# Shaping a Minibinder for a PqqD Family Protein

A tyrosine stands out on one strand of this target, a PqqD family protein from Brevibacterium, offering both an aromatic face for packing and a hydroxyl for hydrogen bonding. A 76-residue minibinder was modelled against the surrounding surface. All structures and binding outcomes here were predicted by computer, and none was measured.

Target sequence: MSPHEPVKLVRADDGSGVVLSPSTGKYFQLNATAAEVLEMTLDGMTFDGVANRLAEKFPEADKAAIRQDAEAIIGDFRSRGWVTA

Starting binder: QSFINLVIEFIDDAEEEYKDDPQALRETRNFLVNVVNNESLKKLGPGVDEATAKEVEKAFEKGARELRERIAKRRQ

Co-folded model of the target and the binder:
């Protein structure tokens, strides 16, 4: 398990956000879905909780596809060191 | 101190100062996201140098000061 780096997430009214990384001196733009997933994960929500919240927001979407998207998004955050496993 | 640390201090200070003022918090968060996103559009070419980075920091500080002044004026 790699240690995660502290980052700051800031969200605008439209749901989009920016991640500020003091360790790299860089910032990253997130769309509203990615920002929401990061916020929920940083708040300690489980993967199942995140996937369920996304399914509620997109009721016409296939639930398996939503879970796959959430897994990919969280996997990307993990690879960047922003969240733990 | 890096630009990102300066931005983080700005938002952390605003979150504490405006904790009971949801409108001021929303305005501050929107300002930050918009400035950071416009930052990418303001870069004029490959290879950001120190002078360009300082221009960006100066523009952020000016906008942040103007925002805080507008909020303070409204709260009077």
């Amino acid at each position: 398990m790699s240690p995660h780096e502290p980052v700051k997430l800031v969200r605008a009214d439209d749901g989009s956000g920016v991640v500020l990384s003091p360790s790299t001196g860089k910032y990253f733009q997130l769309n509203a879905t990615a920002a929401e997933v990061l916020e929920m994960t940083l708040d300690g929500m489980t993967f199942d909780g995140v996937a369920n919240r996304l399914a509620e927001k997109f009721p016409e979407a296939d639930k398996a596809a939503i879970r796959q998207d959430a897994e990919a998004i969280i996997g990307d955050f993990r690879s960047r060191g922003w969240v733990t496993a | 101190q890096s630009f990102i640390n300066l931005v983080i201090e700005f938002i952390d200070d605003a979150e504490e100062e405006y904790k009971d003022d949801p409108q001021a918090l929303r305005e501050t968060r929107n300002f930050l996201v918009n400035v950071v996103n416009n930052e990418s559009l303001k870069k004029l070419g490959p290879g950001v140098d120190e002078a360009t980075a300082k221009e960006v920091e100066k523009a952020f500080e000016k906008g942040a000061r103007e925002l805080r002044e507008r909020i303070a004026k409204r709260r009077q």

The starting binder laid its first two helices against the target's strands, with binder Ile4 reaching that tyrosine, Tyr27. Each variant carried replacements in the binder and was compared with the template, the best design up to that point.

## Variant 1: Arg29 to Tyr and Leu44 to Val

Arg29, in helix 2, packed against target Val10, while Leu44, in strand 1, made no steady contact. The predicted outcome was a large loss. No reliable pose emerged, so contacts could not explain it, and the starting design remained the template.

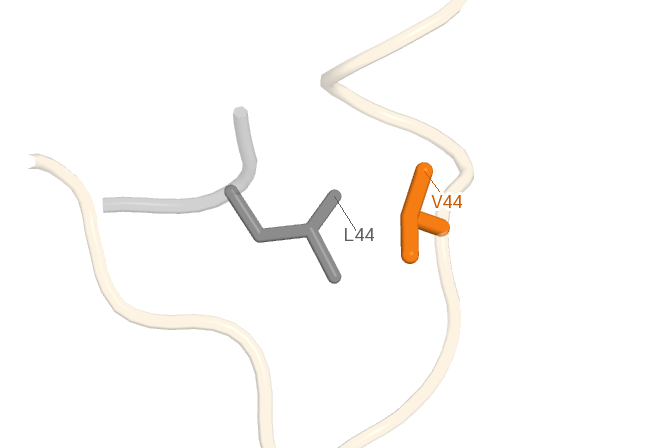
Leu44 to Val laid onto the earlier pose, with the old side chain gray, the new one orange, and no target residue (blue in other close-ups) near enough to draw. Dashes in these pictures mark polar contacts in a single prediction; the discussion ignores those that don't recur across predictions.

## Variant 2: Asn5 to Leu

Asn5, in helix 1, only grazed target Pro22. Predicted affinity was retained, and the template stood. Leucine did pack against the proline, but this peripheral contact apparently added little.

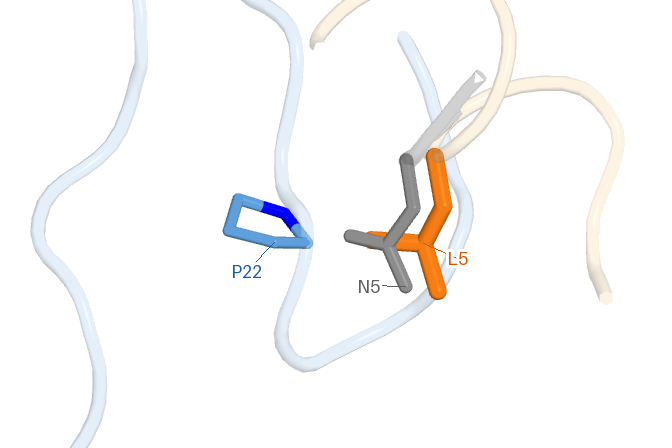
Asn5 to Leu beside target Pro22.

## Variant 3: Arg29 to Tyr and Asp49 to Tyr

Arg29 rested on target Val10, and Asp49, in strand 2, had no steady partner. With both replacements in place, the binder was predicted to bind far better, and this variant became the template.

The pose shifted. Tyr29 still packed on target Val10, while Tyr49 formed a backbone-to-backbone hydrogen bond with target Gln29. Binder Ile4 and Val7 gained contacts with target Pro22 and Tyr27, respectively. Tyrosine suits a strand better than aspartate does and may have encouraged pairing with the target's strand, although this comparison could not divide the credit.

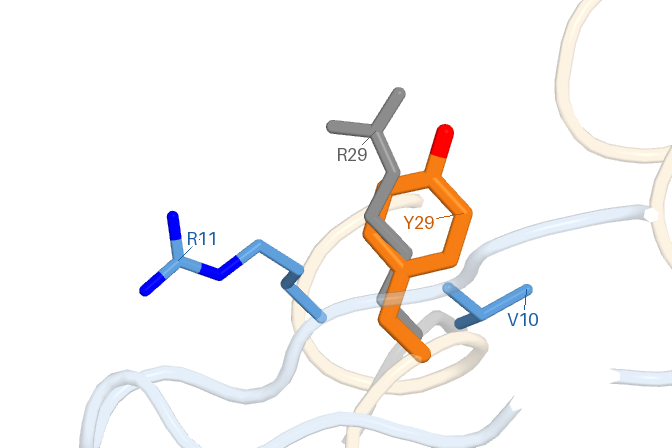
Arg29 to Tyr near target Val10 and Arg11.

## Variant 4: Tyr29 to His

Tyr29 lay against target Val10. The computed result was a draw, leaving the template unchanged. Histidine kept the contact, suggesting that the larger ring was dispensable.

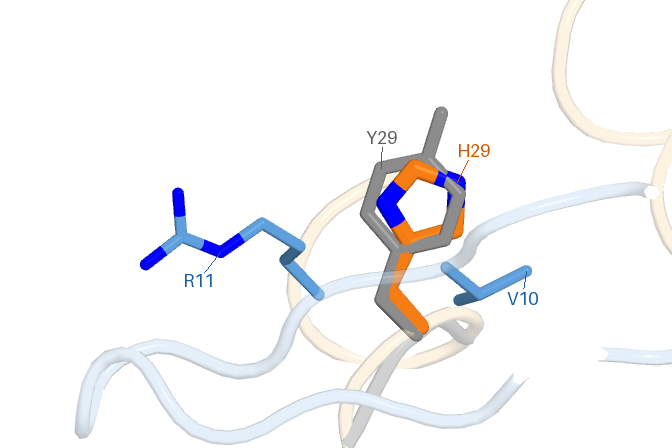
Tyr29 to His near target Val10 and Arg11.

## Variant 5: Phe3 to His

Phe3, early in helix 1, brushed target Tyr27. Modelled affinity held steady, and the replacement was not adopted. Histidine touched the tyrosine just as lightly, so there was probably little to lose.

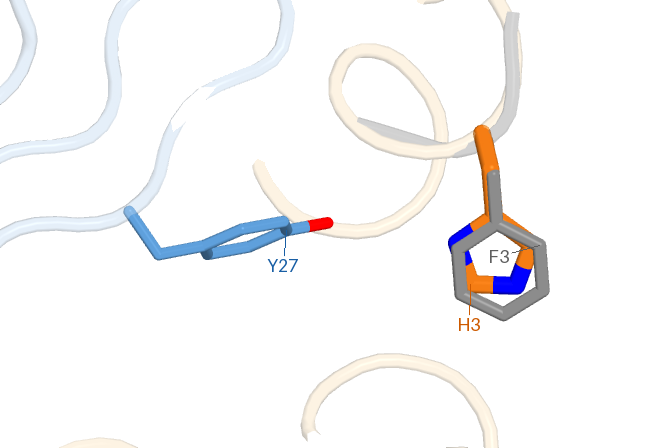
Phe3 to His beside target Tyr27.

## Variant 6: Glu15 to Tyr and Val48 to Glu

Glu15, in helix 1, formed a salt bridge with target Lys8. Val48, in strand 2, packed against target Phe28, Leu30 and Trp82. So altered, the binder was expected to bind far worse, and both replacements were dropped.

No dependable pose was found. Forcing a carboxylate into that hydrophobic patch was a likely cause, since burying a charge strips it of water, but the change at position 15 could have contributed.

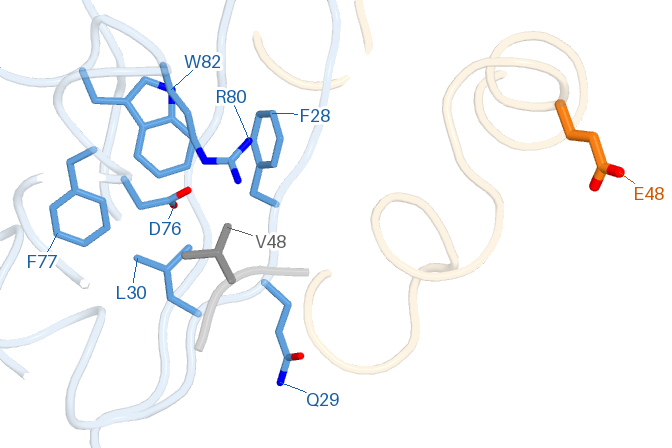
Val48 to Glu laid onto the earlier pose, among target residues including Phe28, Leu30 and Trp82.

## Variant 7: Gln1 to Leu and Tyr29 to Asp

Gln1, at the amino terminus, had no lasting contact, whereas Tyr29 touched target Val10. The predicted outcome was neither gain nor loss, and the template stayed. Leu1 remained free, and even the short, acidic Asp29 reached the valine, implying that position 29 needed no ring.

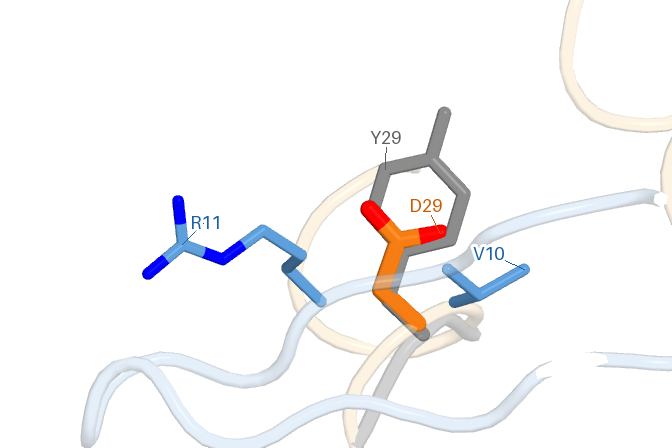
Tyr29 to Asp near target Val10 and Arg11.

## Variant 8: Gln1 to Tyr and Ile8 to Val

Gln1 was unengaged, while Ile8, in helix 1, packed on target Leu20 and Pro22. Computed affinity was maintained, and neither replacement was kept. Tyr1 found no partner. The shorter Val8 held the leucine but lost the proline, evidently an expendable contact.

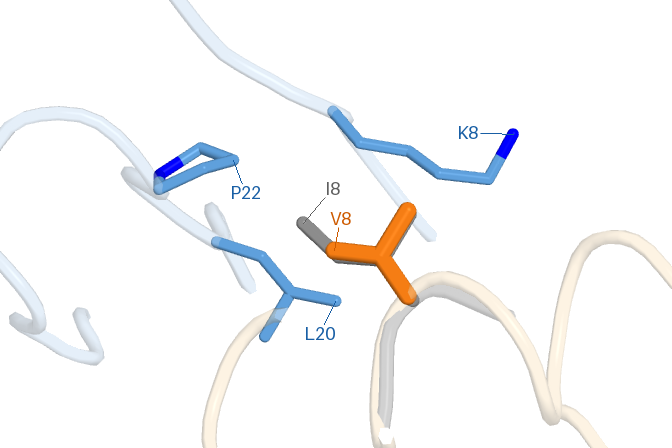
Ile8 to Val near target Lys8, Leu20 and Pro22.

## Variant 9: Glu15 to Lys

Glu15 was paired with target Lys8. With its charge reversed, the binder was predicted to bind about equally well, so the template was retained. Two positive groups now lay close together, but flexible lysines screened by water may repel only weakly.

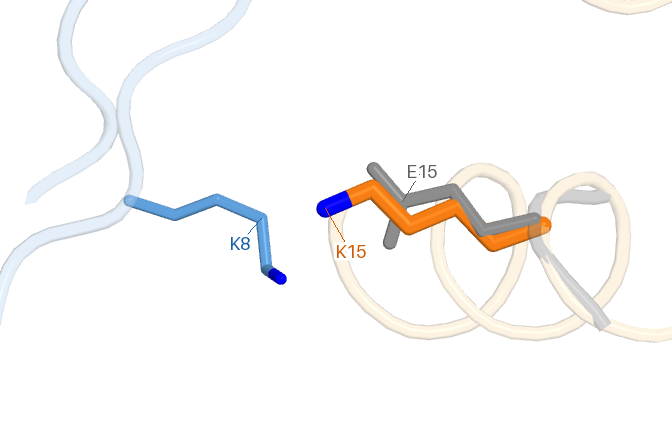
Glu15 to Lys beside target Lys8.

## Variant 10: Glu15 to Lys and Tyr29 to Lys

Glu15 bridged to target Lys8, and Tyr29 covered target Val10. The modelled outcome was a heavy loss, and the pair was discarded.

Lys15 again faced a like charge, and Lys29 still touched the valine, but binder Ile4, Val7 and Leu44 lost contacts with target Ser21, Tyr27 and Arg80, respectively. Since Lys15 alone had been tolerated, Lys29 was implicated, by itself or in combination. The added positive charge near target Lys8 and Arg11 may have been excessive.

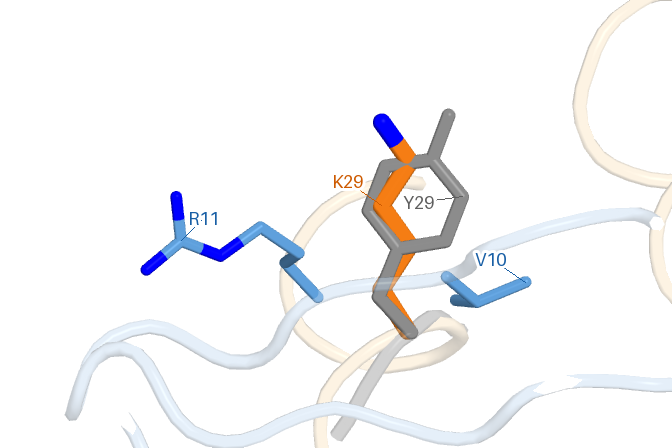
Tyr29 to Lys near target Val10 and Arg11.

## Variant 11: Leu41 to Val

Leu41, in the loop after helix 2, packed against target Gln29. Predicted affinity fell sharply, and leucine was kept. Valine made no steady contact, and binder Ile4, Val7 and Leu44 lost the same partners as in variant 10. Leucine's extra reach probably helped seat this loop and, through it, other parts of the interface.

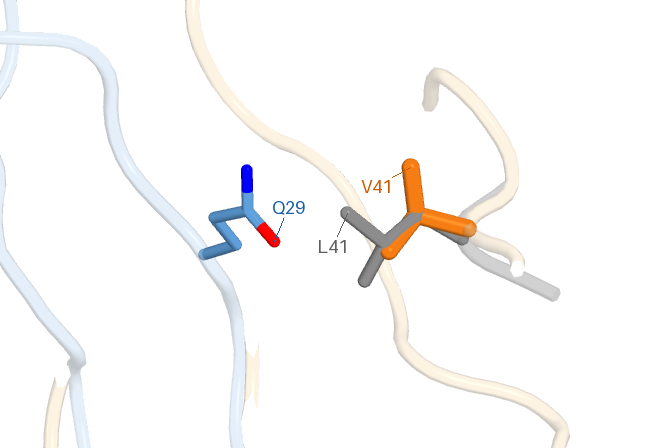
Leu41 to Val beside target Gln29.

## Variant 12: Val36 to Ile and Gly47 to Asn

Val36, in helix 2, packed on target Val18, Tyr27 and Gln29. Gly47, in a loop, hydrogen-bonded backbone to backbone with target Asn31. Carrying both replacements, the binder was expected to bind much as before, and the template stood.

Ile36 kept target Val18 and Tyr27 but lost Gln29. Asn47 hydrogen-bonded to target Asn31 and packed against it and Ala34, while binder Leu44 lost its backbone hydrogen bond to target Arg80. Gains and losses may have cancelled.

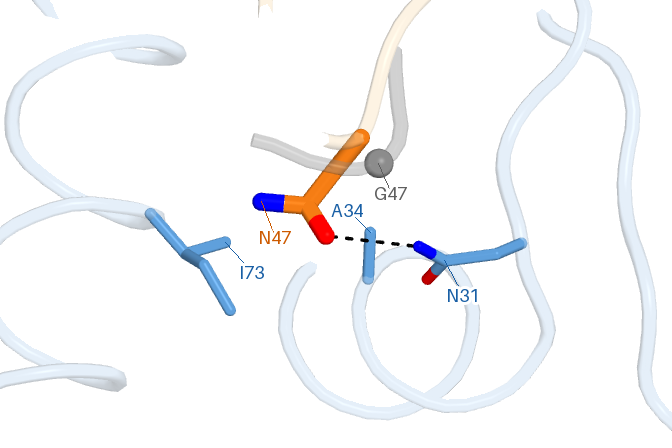
Gly47 to Asn near target Asn31, Ala34 and Ile73.

## Variant 13: Val36 to Glu and Val56 to Met

Val36 lay on target Val18, Tyr27 and Gln29, and Val56, in helix 3, also touched Tyr27. The computed result was a large loss, so neither replacement was carried forward.

Met56 still packed on the tyrosine. Glu36 hydrogen-bonded to it but gave up valine's packing. That bond probably could not repay the cost of placing a charge on a nonpolar surface, though the bulkier methionine may have shared responsibility.

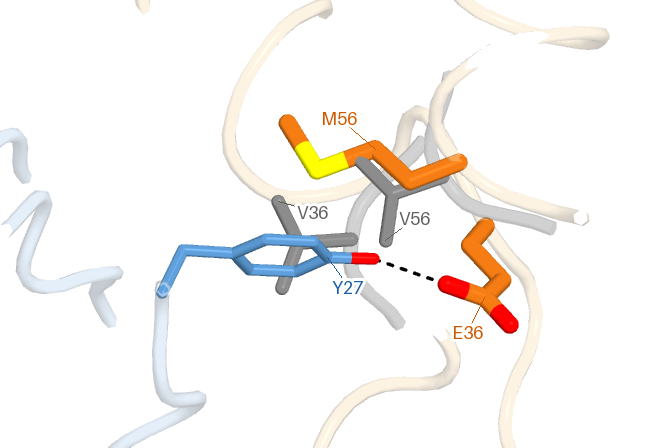
Val36 to Glu and Val56 to Met around target Tyr27, with the old binder laid onto the new pose.

## Variant 14: Leu44 to Val

In the template, Leu44 packed on target Phe28 and Arg80 and made a backbone hydrogen bond to the arginine. Predicted affinity improved, and this variant became the template.

Valine preserved those contacts. Binder Asn37 regained target Gln29, and binder Glu50 formed a salt bridge with target Lys26. Being β-branched, valine may have steadied the short strand.

This design differed from variant 1, which had fared far worse, only by Asp49 to Tyr. Tyr49 was therefore decisive in this background, and valine's benefit probably depended on the strands already being docked.

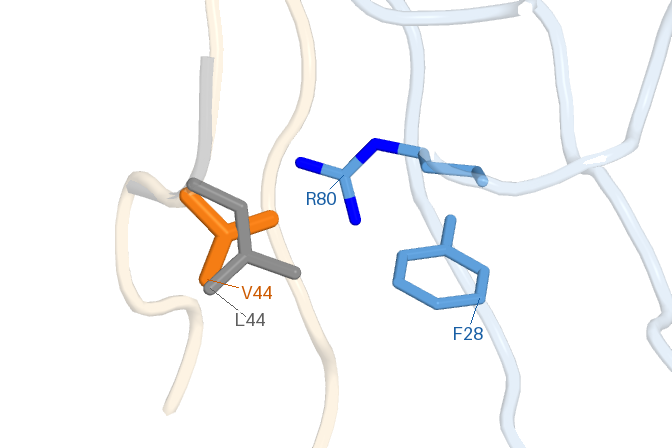
Leu44 to Val beside target Phe28 and Arg80.

## Variant 15: Val7 to Ile

Val7, in helix 1, now only skimmed target Leu20 and Tyr27. With isoleucine there, modelled binding was about the same, and the template was kept. Ile7 packed on both, but binder Leu32 lost target Val10 and Leu20, suggesting that packing was merely redistributed.

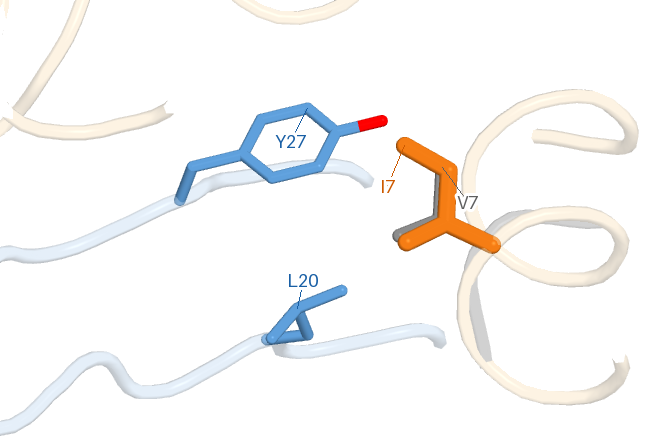
Val7 to Ile beside target Leu20 and Tyr27.

## Variant 16: Ile4 to Phe and Asp12 to Gln

In helix 1, Ile4 packed on target Leu20, Ser21, Pro22, Gly25 and Tyr27, and Asp12 formed a salt bridge with target Lys8. The predicted outcome was even, and neither replacement was adopted. Phe4 covered the same residues, while Gln12 made no steady contact. This salt bridge, too, appeared dispensable.

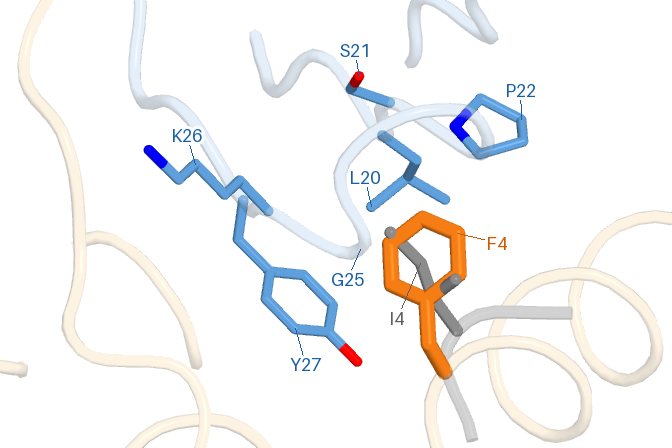
Ile4 to Phe against target Leu20, Ser21, Pro22, Gly25, Lys26 and Tyr27.

## What the target wants

The best design was variant 14, carrying Arg29 to Tyr, Leu44 to Val and Asp49 to Tyr. It had a confidently modelled interface and was predicted to bind far better than the starting design.

Final binder: QSFINLVIEFIDDAEEEYKDDPQALRETYNFLVNVVNNESLKKVGPGVYEATAKEVEKAFEKGARELRERIAKRRQ

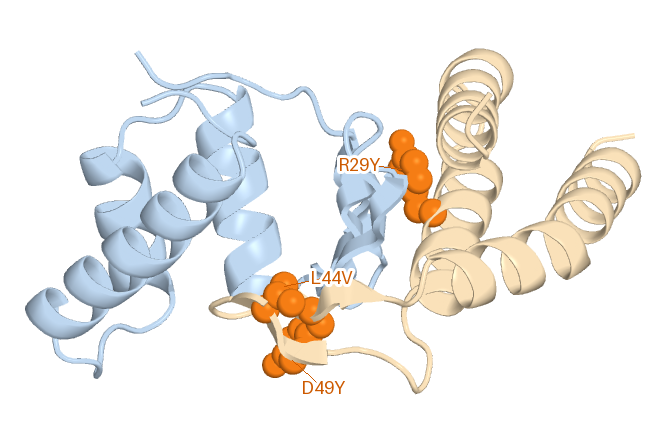
The final complex, with the target pale blue, the binder pale orange and the side chains that differ from the start as orange spheres.

The predictions favored a binder that paired with the target's strand, joining the backbones of binder Gly47, Tyr49 and Ala51 to target Asn31, Gln29 and Tyr27. They preferred tyrosine to aspartate at binder position 49, valine to leucine at 44 once Tyr49 was present, and leucine to valine at 41.

Nonpolar side chains carried much of the remaining interface. Binder Val48 lay on target Phe28 and Leu30, binder Ile4, Val36 and Val56 surrounded target Tyr27, and binder Leu32 and Val33 covered target Val10 and Val18. Binder position 29 accepted tyrosine, histidine or aspartate, and either salt bridge to target Lys8 could be spared. Extra peripheral packing brought no predicted gain.

The predictions argued against shortening binder Leu41 and against lysines at both 15 and 29. They also disfavored glutamate at 36 or 48, though each was tested only alongside another replacement.